# A nanobody against an XRE family regulator

A glutamate on one helix of a bacterial XRE family transcriptional regulator offers a binder both an acidic side chain and a hydrogen-bonding partner. The binder placed against it here is a 116-residue nanobody. All structures and binding effects below are inferred by computation, not observed.

Target sequence: MSRELQNSPDILARAFGDVLRSVRKERGLSQEELGDESGYHRTYVSLLERGLKSPSLQTIFQLAHALNTPPSKLLADVEGVMREMTP

Starting nanobody: QVQLVESGGGLVQPRGSLRLSCAASGFTVRNYPVSWYRQAPGKEREMVSTIFAKSGKTNYSDSVKGRFTISRDNAKNTVYLHMNSLKPEDTAVYYCNAAPYGSNPWGQGTQVTVSS

Structure prediction before any mutation:
Amino acid sequence: MSRELQNSPDILARAFGDVLRSVRKERGLSQEELGDESGYHRTYVSLLERGLKSPSLQTIFQLAHALNTPPSKLLADVEGVMREMTP
Amino acid sequence: QVQLVESGGGLVQPRGSLRLSCAASGFTVRNYPVSWYRQAPGKEREMVSTIFAKSGKTNYSDSVKGRFTISRDNAKNTVYLHMNSLKPEDTAVYYCNAAPYGSNPWGQGTQVTVSS
Repeated sequence: MSRELQNSPDILARAFGDVLRSVRKERGLSQEELGDESGYHRTYVSLLERGLKSPSLQTIFQLAHALNTPPSKLLADVEGVMREMTP
Repeated sequence: QVQLVESGGGLVQPRGSLRLSCAASGFTVRNYPVSWYRQAPGKEREMVSTIFAKSGKTNYSDSVKGRFTISRDNAKNTVYLHMNSLKPEDTAVYYCNAAPYGSNPWGQGTQVTVSS
């Protein structure tokens, strides 16, 4: 696989989903509670955490604010997870 | 402009109690999560507790669980940290923070000192 495929939407979406789930659980929120806090339906939160949807920039900011964490911190964690997914 | 001002710190004996206040302006505390952090000398700032806006759910670090209670008074636009059973290791500067539109600068904080 080329370096370009390493940063494909599938890898990014999975990494974002993993980070989102981890931070949500650390905060003690259910998917429904995060949905309520961010203005998204629980089903959409579930799709994001499973890597089945890619979030828009707006979605990233709304989720970060709902979790009371800087969007930049959230994205830095995503980059960290992506690095561990690739040799 | 968002501003959070901490107050209520002081010197307290072990097993004592103290209430910290986080007075907000420029946003409504009911609409955003608000967190308390603390920083002891020579240590990194750590999250202590959060109160979430919609659910009203509260979260606590393991070190303060069962001893501290976060609450919110919407009429005064203020978040409180009720600290009970205080220990010397709770000695720190305490900060509150909310990020309605991104990271906000940290305030001056309020010093809590638990005598040993």

Numbering runs sequentially along each chain. The glutamate is the target's Glu37, which the nanobody meets with its second binding loop, CDR2. CDR1 and CDR3 reach the target's His65 and Asn68, while framework Met47 rests against the target's Arg27. Each mutant is built on, and compared with, the best design so far, called the template. Substituted residues belong to the nanobody, and the residues they touch belong to the target.

## The loops facing Asn68 and Glu37

The first mutant changes proline 33 to leucine in CDR1 and lysine 54 to phenylalanine in CDR2. The proline rests against Ala66 and Asn68; the lysine lies along Asp36 and Glu37, hydrogen-bonding to the latter through its backbone. Swapping in this pair is predicted to leave a far weaker binder. No reliable binding arrangement emerges. Lost loop rigidity or lost positive charge could be responsible, but the two cannot be separated.

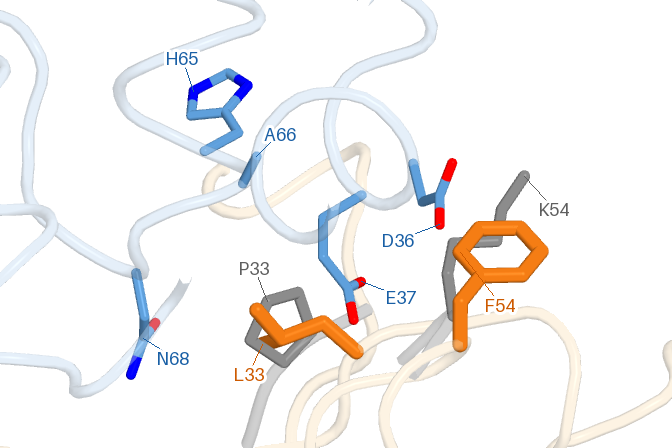
Proline 33 to leucine and lysine 54 to phenylalanine near the target's Asp36, Glu37, Ala66 and Asn68, with old side chains gray, new ones orange and target residues blue. Dashes in these pictures mark polar contacts in a single prediction; the text follows the consensus of the predictions, so the two can differ.

In CDR3, the substitution alanine 98 to leucine enlarges a residue that only grazes Asn68. The mutant looks like a large step backward in predicted binding. Its placement on the target becomes uncertain, which so faint an original contact does not explain.

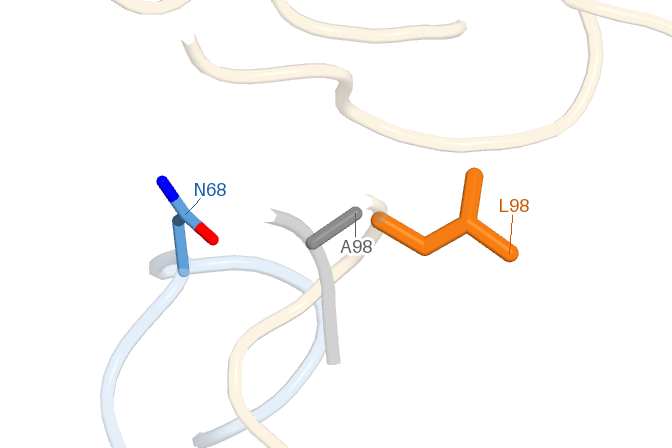
Alanine 98 to leucine, beside the target's Asn68.

Changing alanine 53 to glycine trims a CDR2 residue whose backbone hydrogen-bonds to Glu37. The computed verdict is impairment, and the complex has no dependable geometry. Glycine can make the same bond, but its flexibility may loosen the loop that presents it.

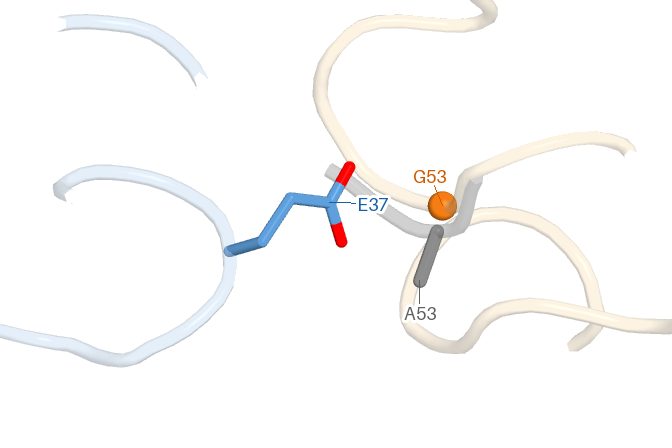
Alanine 53 to glycine, beside the target's Glu37.

Further along CDR2, asparagine 59 to aspartate puts a charge on a residue lying against Arg27. This is expected to weaken binding greatly. No convincing docking is found. Although an acid beside an arginine seems attractive, the nearby Glu26 and backbone carbonyl oxygens may repel it.

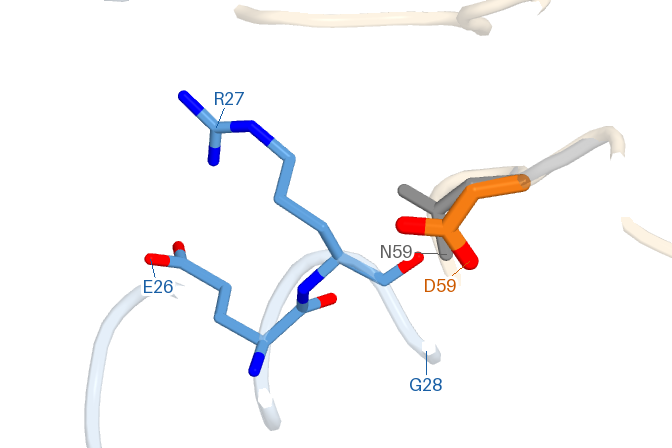
Asparagine 59 to aspartate, overlaid on the template's pose near the target's Glu26, Arg27 and Gly28.

Lysine 54 to isoleucine alters the residue alongside Asp36 and Glu37, this time alone. In the model, the mutant is a step backward. Isoleucine keeps both the packing and the backbone hydrogen bond, so the loss plausibly reflects the removal of a positive charge from an acidic neighborhood.

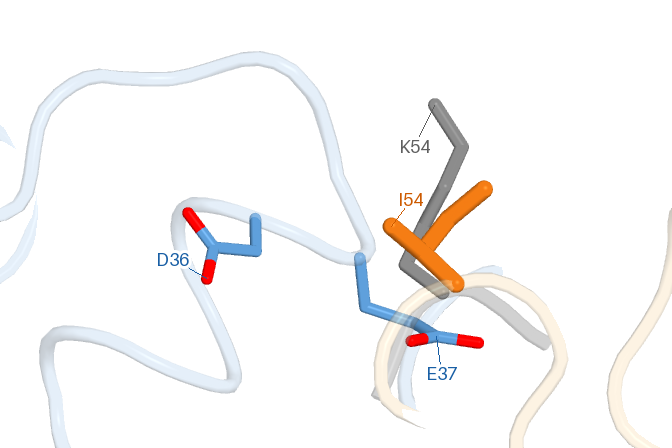
Lysine 54 to isoleucine, against the target's Asp36 and Glu37.

The next mutant combines alanine 98 to tyrosine with tyrosine 101 to arginine, at CDR3 residues that brush Asn68 and His65, respectively. The predicted verdict is essentially no change, so the template stays. Neither new side chain holds a lasting contact, and the nanobody's Asn97 loses its backbone bond to Asn68. Since tyrosine is tolerated at 98 in this pairing, size alone seems a poor explanation for the leucine result.

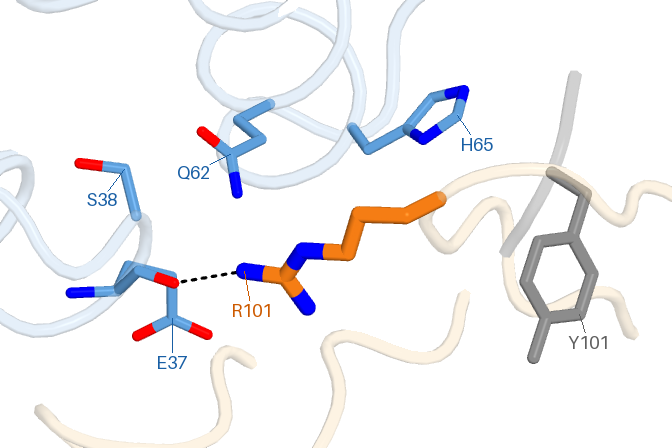
Tyrosine 101 to arginine, near the target's Glu37, Ser38, Gln62 and His65.

Proline 33 to arginine replaces the compact ring against Ala66 and Asn68 with a long, charged chain. The swap should, by prediction, leave a much poorer binder. The nanobody finds no settled position, suggesting that this spot needs proline's small size or its restraint on the backbone.

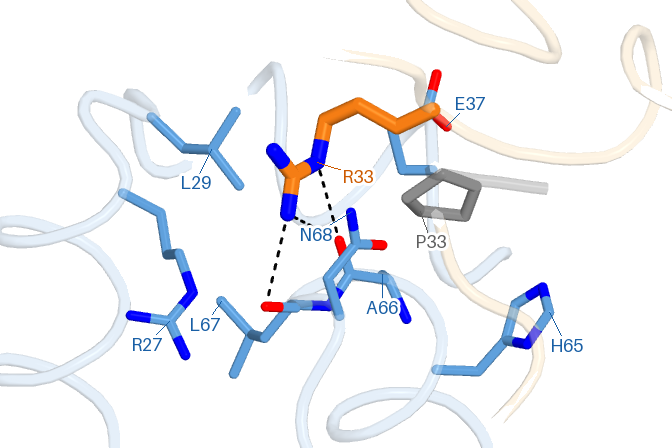
Proline 33 to arginine, near the target's Ala66, Leu67 and Asn68.

## CDR2 and the surface around Arg27

Asparagine 59 to tryptophan brings a large ring to the position touching Arg27. Computationally, this mutant looks like a wash and is not kept. Tryptophan stays against Arg27 and hydrogen-bonds to the backbone of Glu26, but the nanobody's Lys57 loses its packing against Gly28. Gain and loss may cancel.

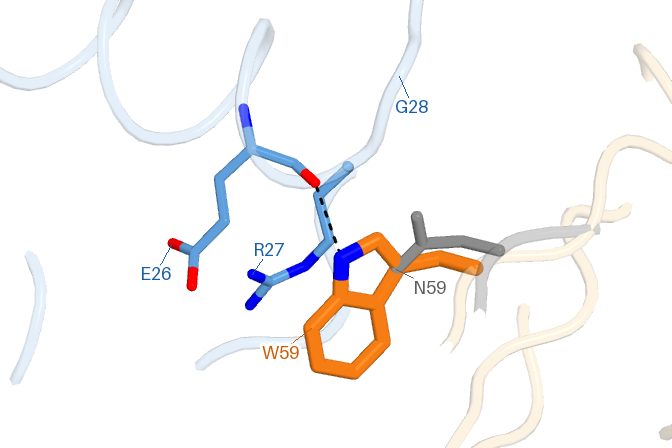
Asparagine 59 to tryptophan, near the target's Glu26, Arg27 and Gly28.

Phenylalanine 52 to leucine is paired with proline 100 to glycine. The phenylalanine nestles among Arg27, Leu29, Glu37 and Leu67, whereas the CDR3 proline only skims His65. With both introduced, the computed verdict is severe impairment. No trustworthy complex forms; poorer filling of the hollow or a floppier CDR3 could be the cause.

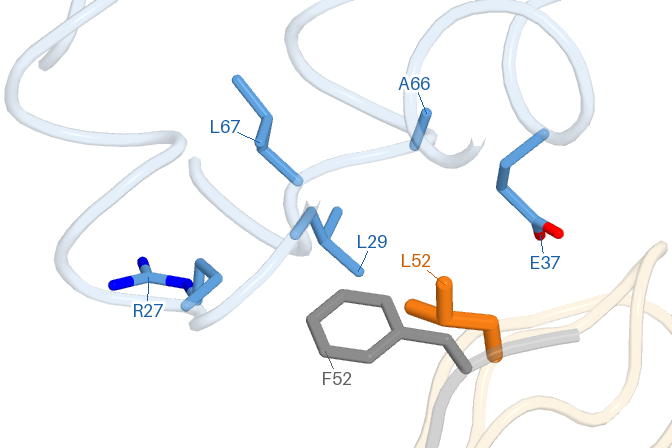
Phenylalanine 52 to leucine, among the target's Arg27, Leu29, Glu37 and Leu67.

Phenylalanine 52 to asparagine changes that same nestled residue by itself. Modelled binding becomes far weaker, again without a definite placement. A small polar amide probably cannot replace an aromatic ring against the target's leucines.

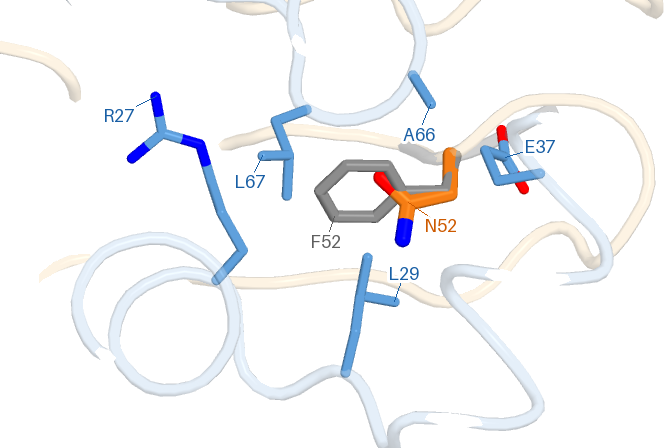
Phenylalanine 52 to asparagine, overlaid on the template's pose among the target's Arg27, Leu29, Glu37 and Leu67.

Lysine 57 to tyrosine replaces a CDR2 residue that forms a salt bridge with Glu33, touches Gly28 and hydrogen-bonds to its backbone. The mutant looks about even in predicted binding, and the template is retained. Tyrosine lies against Glu33 and Asp36, hydrogen-bonding to the aspartate. Elsewhere, CDR3 gains contacts with Asn68 and Pro70, while CDR2 loses some packing at Arg27 and Asp36. The salt bridge is apparently replaceable.

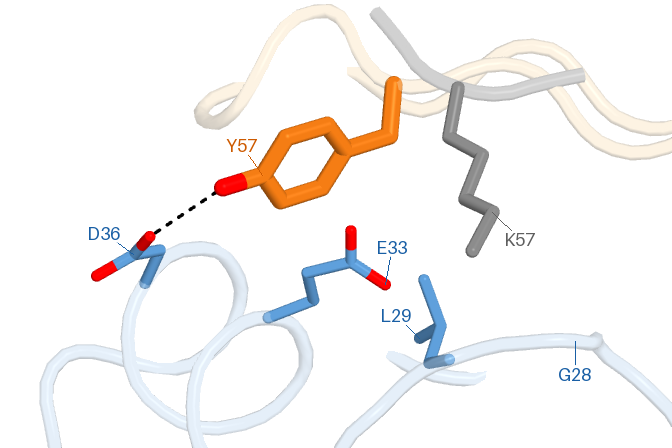
Lysine 57 to tyrosine, near the target's Gly28, Glu33 and Asp36.

Asparagine 59 to threonine places a short, branched side chain at the Arg27 contact. The predicted verdict is improvement, and this mutant becomes the template. Threonine hydrogen-bonds to the backbone of Arg27 and sits against Gly28. The nanobody's Ala99 gains a backbone bond to Asn68 and its Ser103 reaches Pro70, though packing is lost at Ala66 and between CDR2 and both Arg27 and Asp36. Tryptophan also bonded to this stretch of backbone without benefit, so threonine's compact fit may matter.

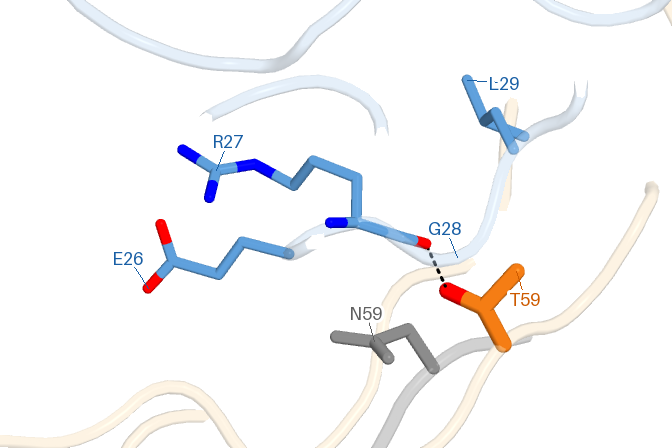
Asparagine 59 to threonine, beside the target's Arg27, Gly28 and Leu29.

Phenylalanine 52 to tryptophan comes next, together with serine 103 to glycine. In the new template, the phenylalanine touches Leu29 and Glu37, and the serine touches Pro70. The pair is predicted to leave a weaker binder. Tryptophan additionally reaches Arg27 and Leu67, but glycine lets go of Pro70 and the nanobody's Lys57 loses contact with Leu29. Either substitution could be at fault.

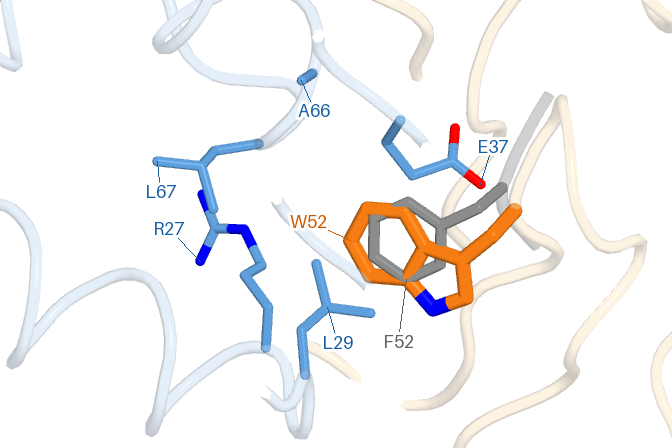
Phenylalanine 52 to tryptophan, among the target's Arg27, Leu29, Glu37 and Leu67.

## The acidic helix and the Asn68–Pro70 loop

Proline 33 to arginine returns on this template, where the proline touches only Asn68. The mutant looks like a major setback in the prediction. Once more no reliable complex appears, so the apparent intolerance persists even without the Ala66 contact.

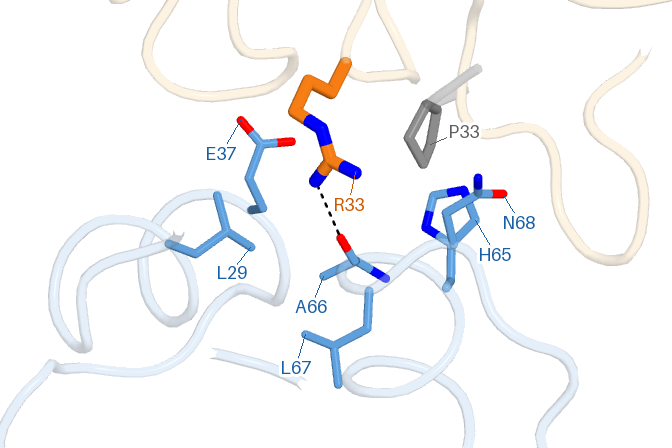
Proline 33 to arginine, near the target's Ala66, Leu67 and Asn68.

Serine 55 to threonine adds a methyl group to a CDR2 residue that hydrogen-bonds to Glu37 through both backbone and side chain. The computed verdict is improvement, and the substitution is carried forward. Threonine preserves this bonding while also nestling against Glu37, and the nanobody's Phe52 regains Arg27. The methyl probably tightens the fit without disturbing the hydroxyl.

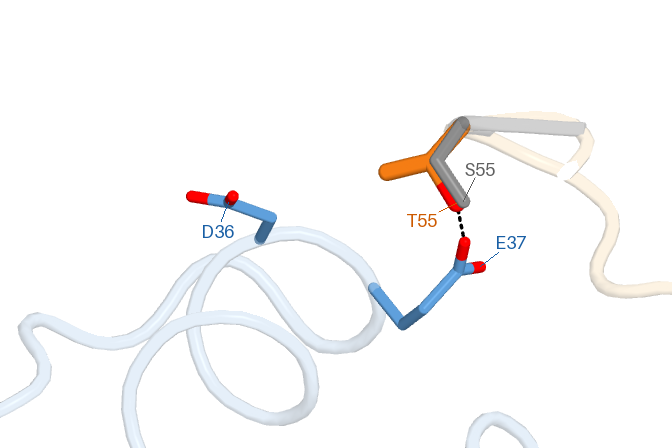
Serine 55 to threonine, beside the target's Asp36 and Glu37.

Valine 29 to phenylalanine in CDR1 accompanies asparagine 104 to aspartate in CDR3. Neither original residue has a persistent target contact. Swapping in both is expected to give a stronger binder, which becomes the template. The aspartate touches Pro70, while the phenylalanine makes no steady contact. The nanobody's Asn31 and Tyr32 now engage His65 and its Thr55 reaches Asp36, although its Ala53 loses the bond to Glu37. The loops may have resettled, but neither substitution can be credited alone.

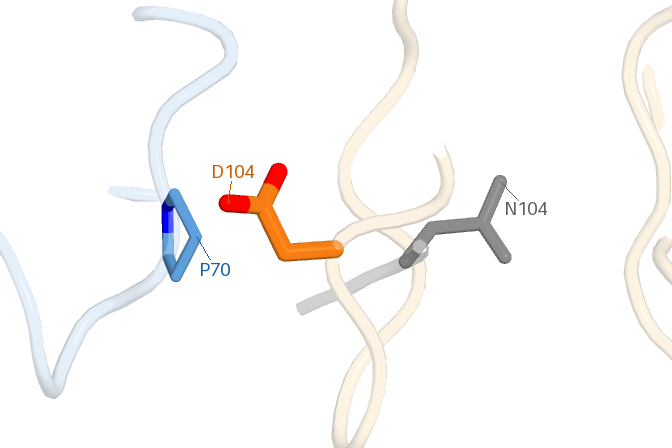
Asparagine 104 to aspartate, beside the target's Pro70.

Threonine 55 to arginine puts a positive charge at the residue that lies against Asp36 and Glu37 and hydrogen-bonds to the latter. The modelled mutant looks like a large step backward. Arginine forms a salt bridge with Asp36 and keeps the backbone bond, and the nanobody's Ala53 recovers its own. However, the side-chain bond and packing with Glu37 disappear. A short hydroxyl-bearing residue seems worth more here than an ion pair.

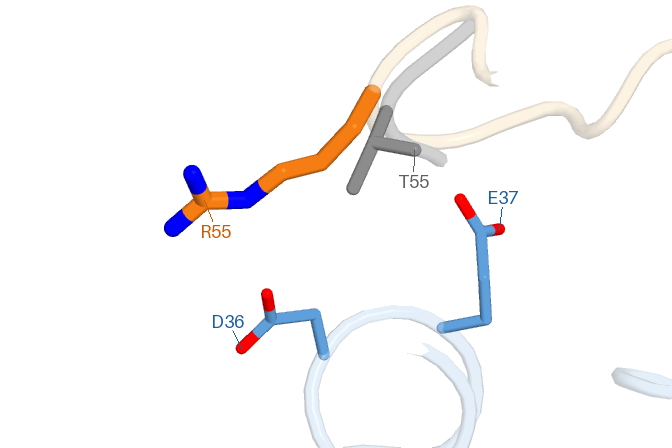
Threonine 55 to arginine, beside the target's Asp36 and Glu37.

In CDR3, asparagine 97 to tyrosine is combined with proline 100 to isoleucine. The asparagine's backbone bonds to Asn68, while the proline now has no regular target contact. The predicted verdict is improvement, and both enter the template. Tyrosine retains the backbone bond and isoleucine makes no lasting contact. The nanobody's Ala99 gains packing against Asn68 as its Asp104 leaves Pro70. A change in loop shape is plausible, but the contacts say little about which substitution helps.

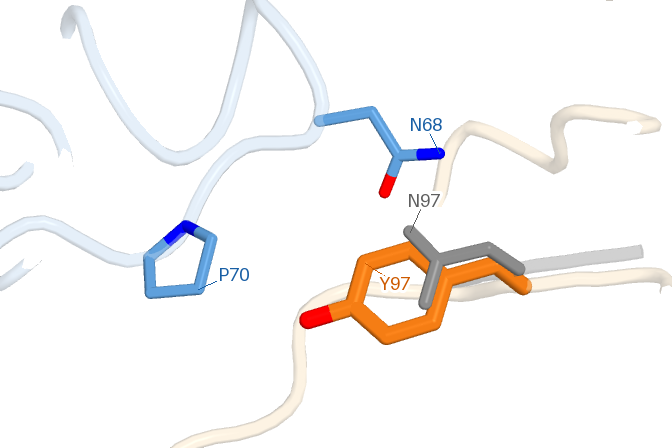
Asparagine 97 to tyrosine, near the target's Asn68 and Pro70.

Valine 34 to glycine removes a CDR1 side chain at a position in marginal contact with Asn68. The swap is predicted to leave an equally good binder and is not adopted. Glycine keeps the same faint contact, suggesting that valine contributes little directly.

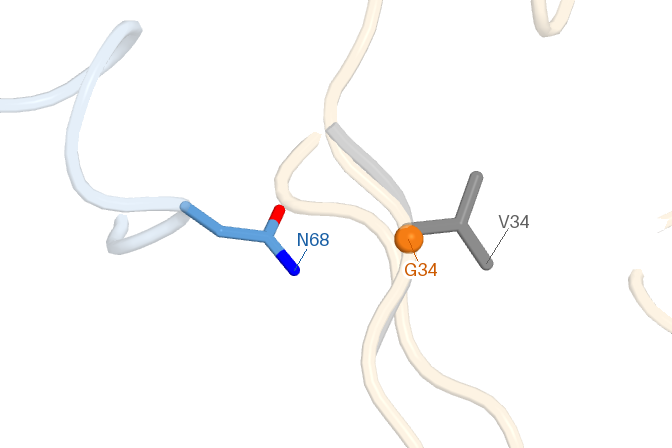
Valine 34 to glycine, near the target's Asn68.

## The whole interface

The best design carries Phe29, Thr55, Thr59, Tyr97, Ile100 and Asp104. It is predicted to bind far better than the starting nanobody, with a confidently modelled interface.

Final nanobody: QVQLVESGGGLVQPRGSLRLSCAASGFTFRNYPVSWYRQAPGKEREMVSTIFAKTGKTTYSDSVKGRFTISRDNAKNTVYLHMNSLKPEDTAVYYCYAAIYGSDPWGQGTQVTVSS

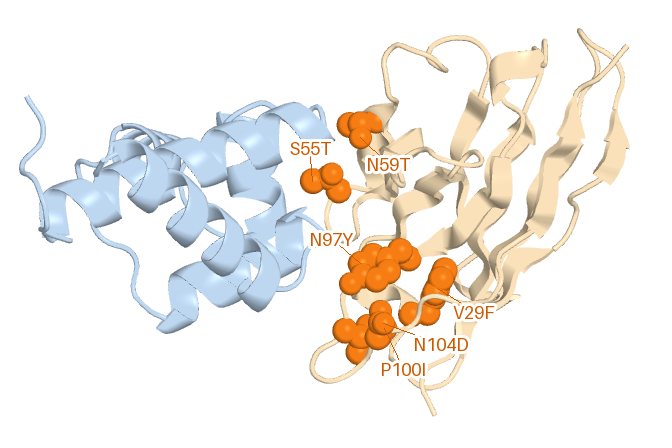
The final complex, with the target pale blue, the nanobody pale orange and the side chains that differ from the start as orange spheres.

At the target's Glu37, the predictions favor a CDR2 that offers backbone hydrogen bonds, with alanine rather than glycine at 53, lysine rather than isoleucine at 54, and a small hydroxyl-bearing residue at 55, preferably threonine. Phenylalanine at 52 suits the surface by the target's Leu29, and compact, neutral threonine at 59 suits the backbone at its Arg27. Position 57 accepts lysine or tyrosine beside the target's Glu33.

Around the target's Asn68, the predictions favor proline at 33, with hydrogen bonds from the nanobody's Ser35 and the backbones of its Tyr97 and Ala99. The nanobody's Asn31 and Tyr32 cover the target's His65, and its Tyr101 meets the target's Phe61 and Pro71. Phe29, Tyr97, Ile100 and Asp104 in the nanobody are supported only as the pairs in which they arrived.

The predictions argue against arginine at 33 or 55, asparagine at 52, aspartate at 59 and leucine at 98. On this target, they reward close fit and well-placed hydrogen bonds more consistently than added charge.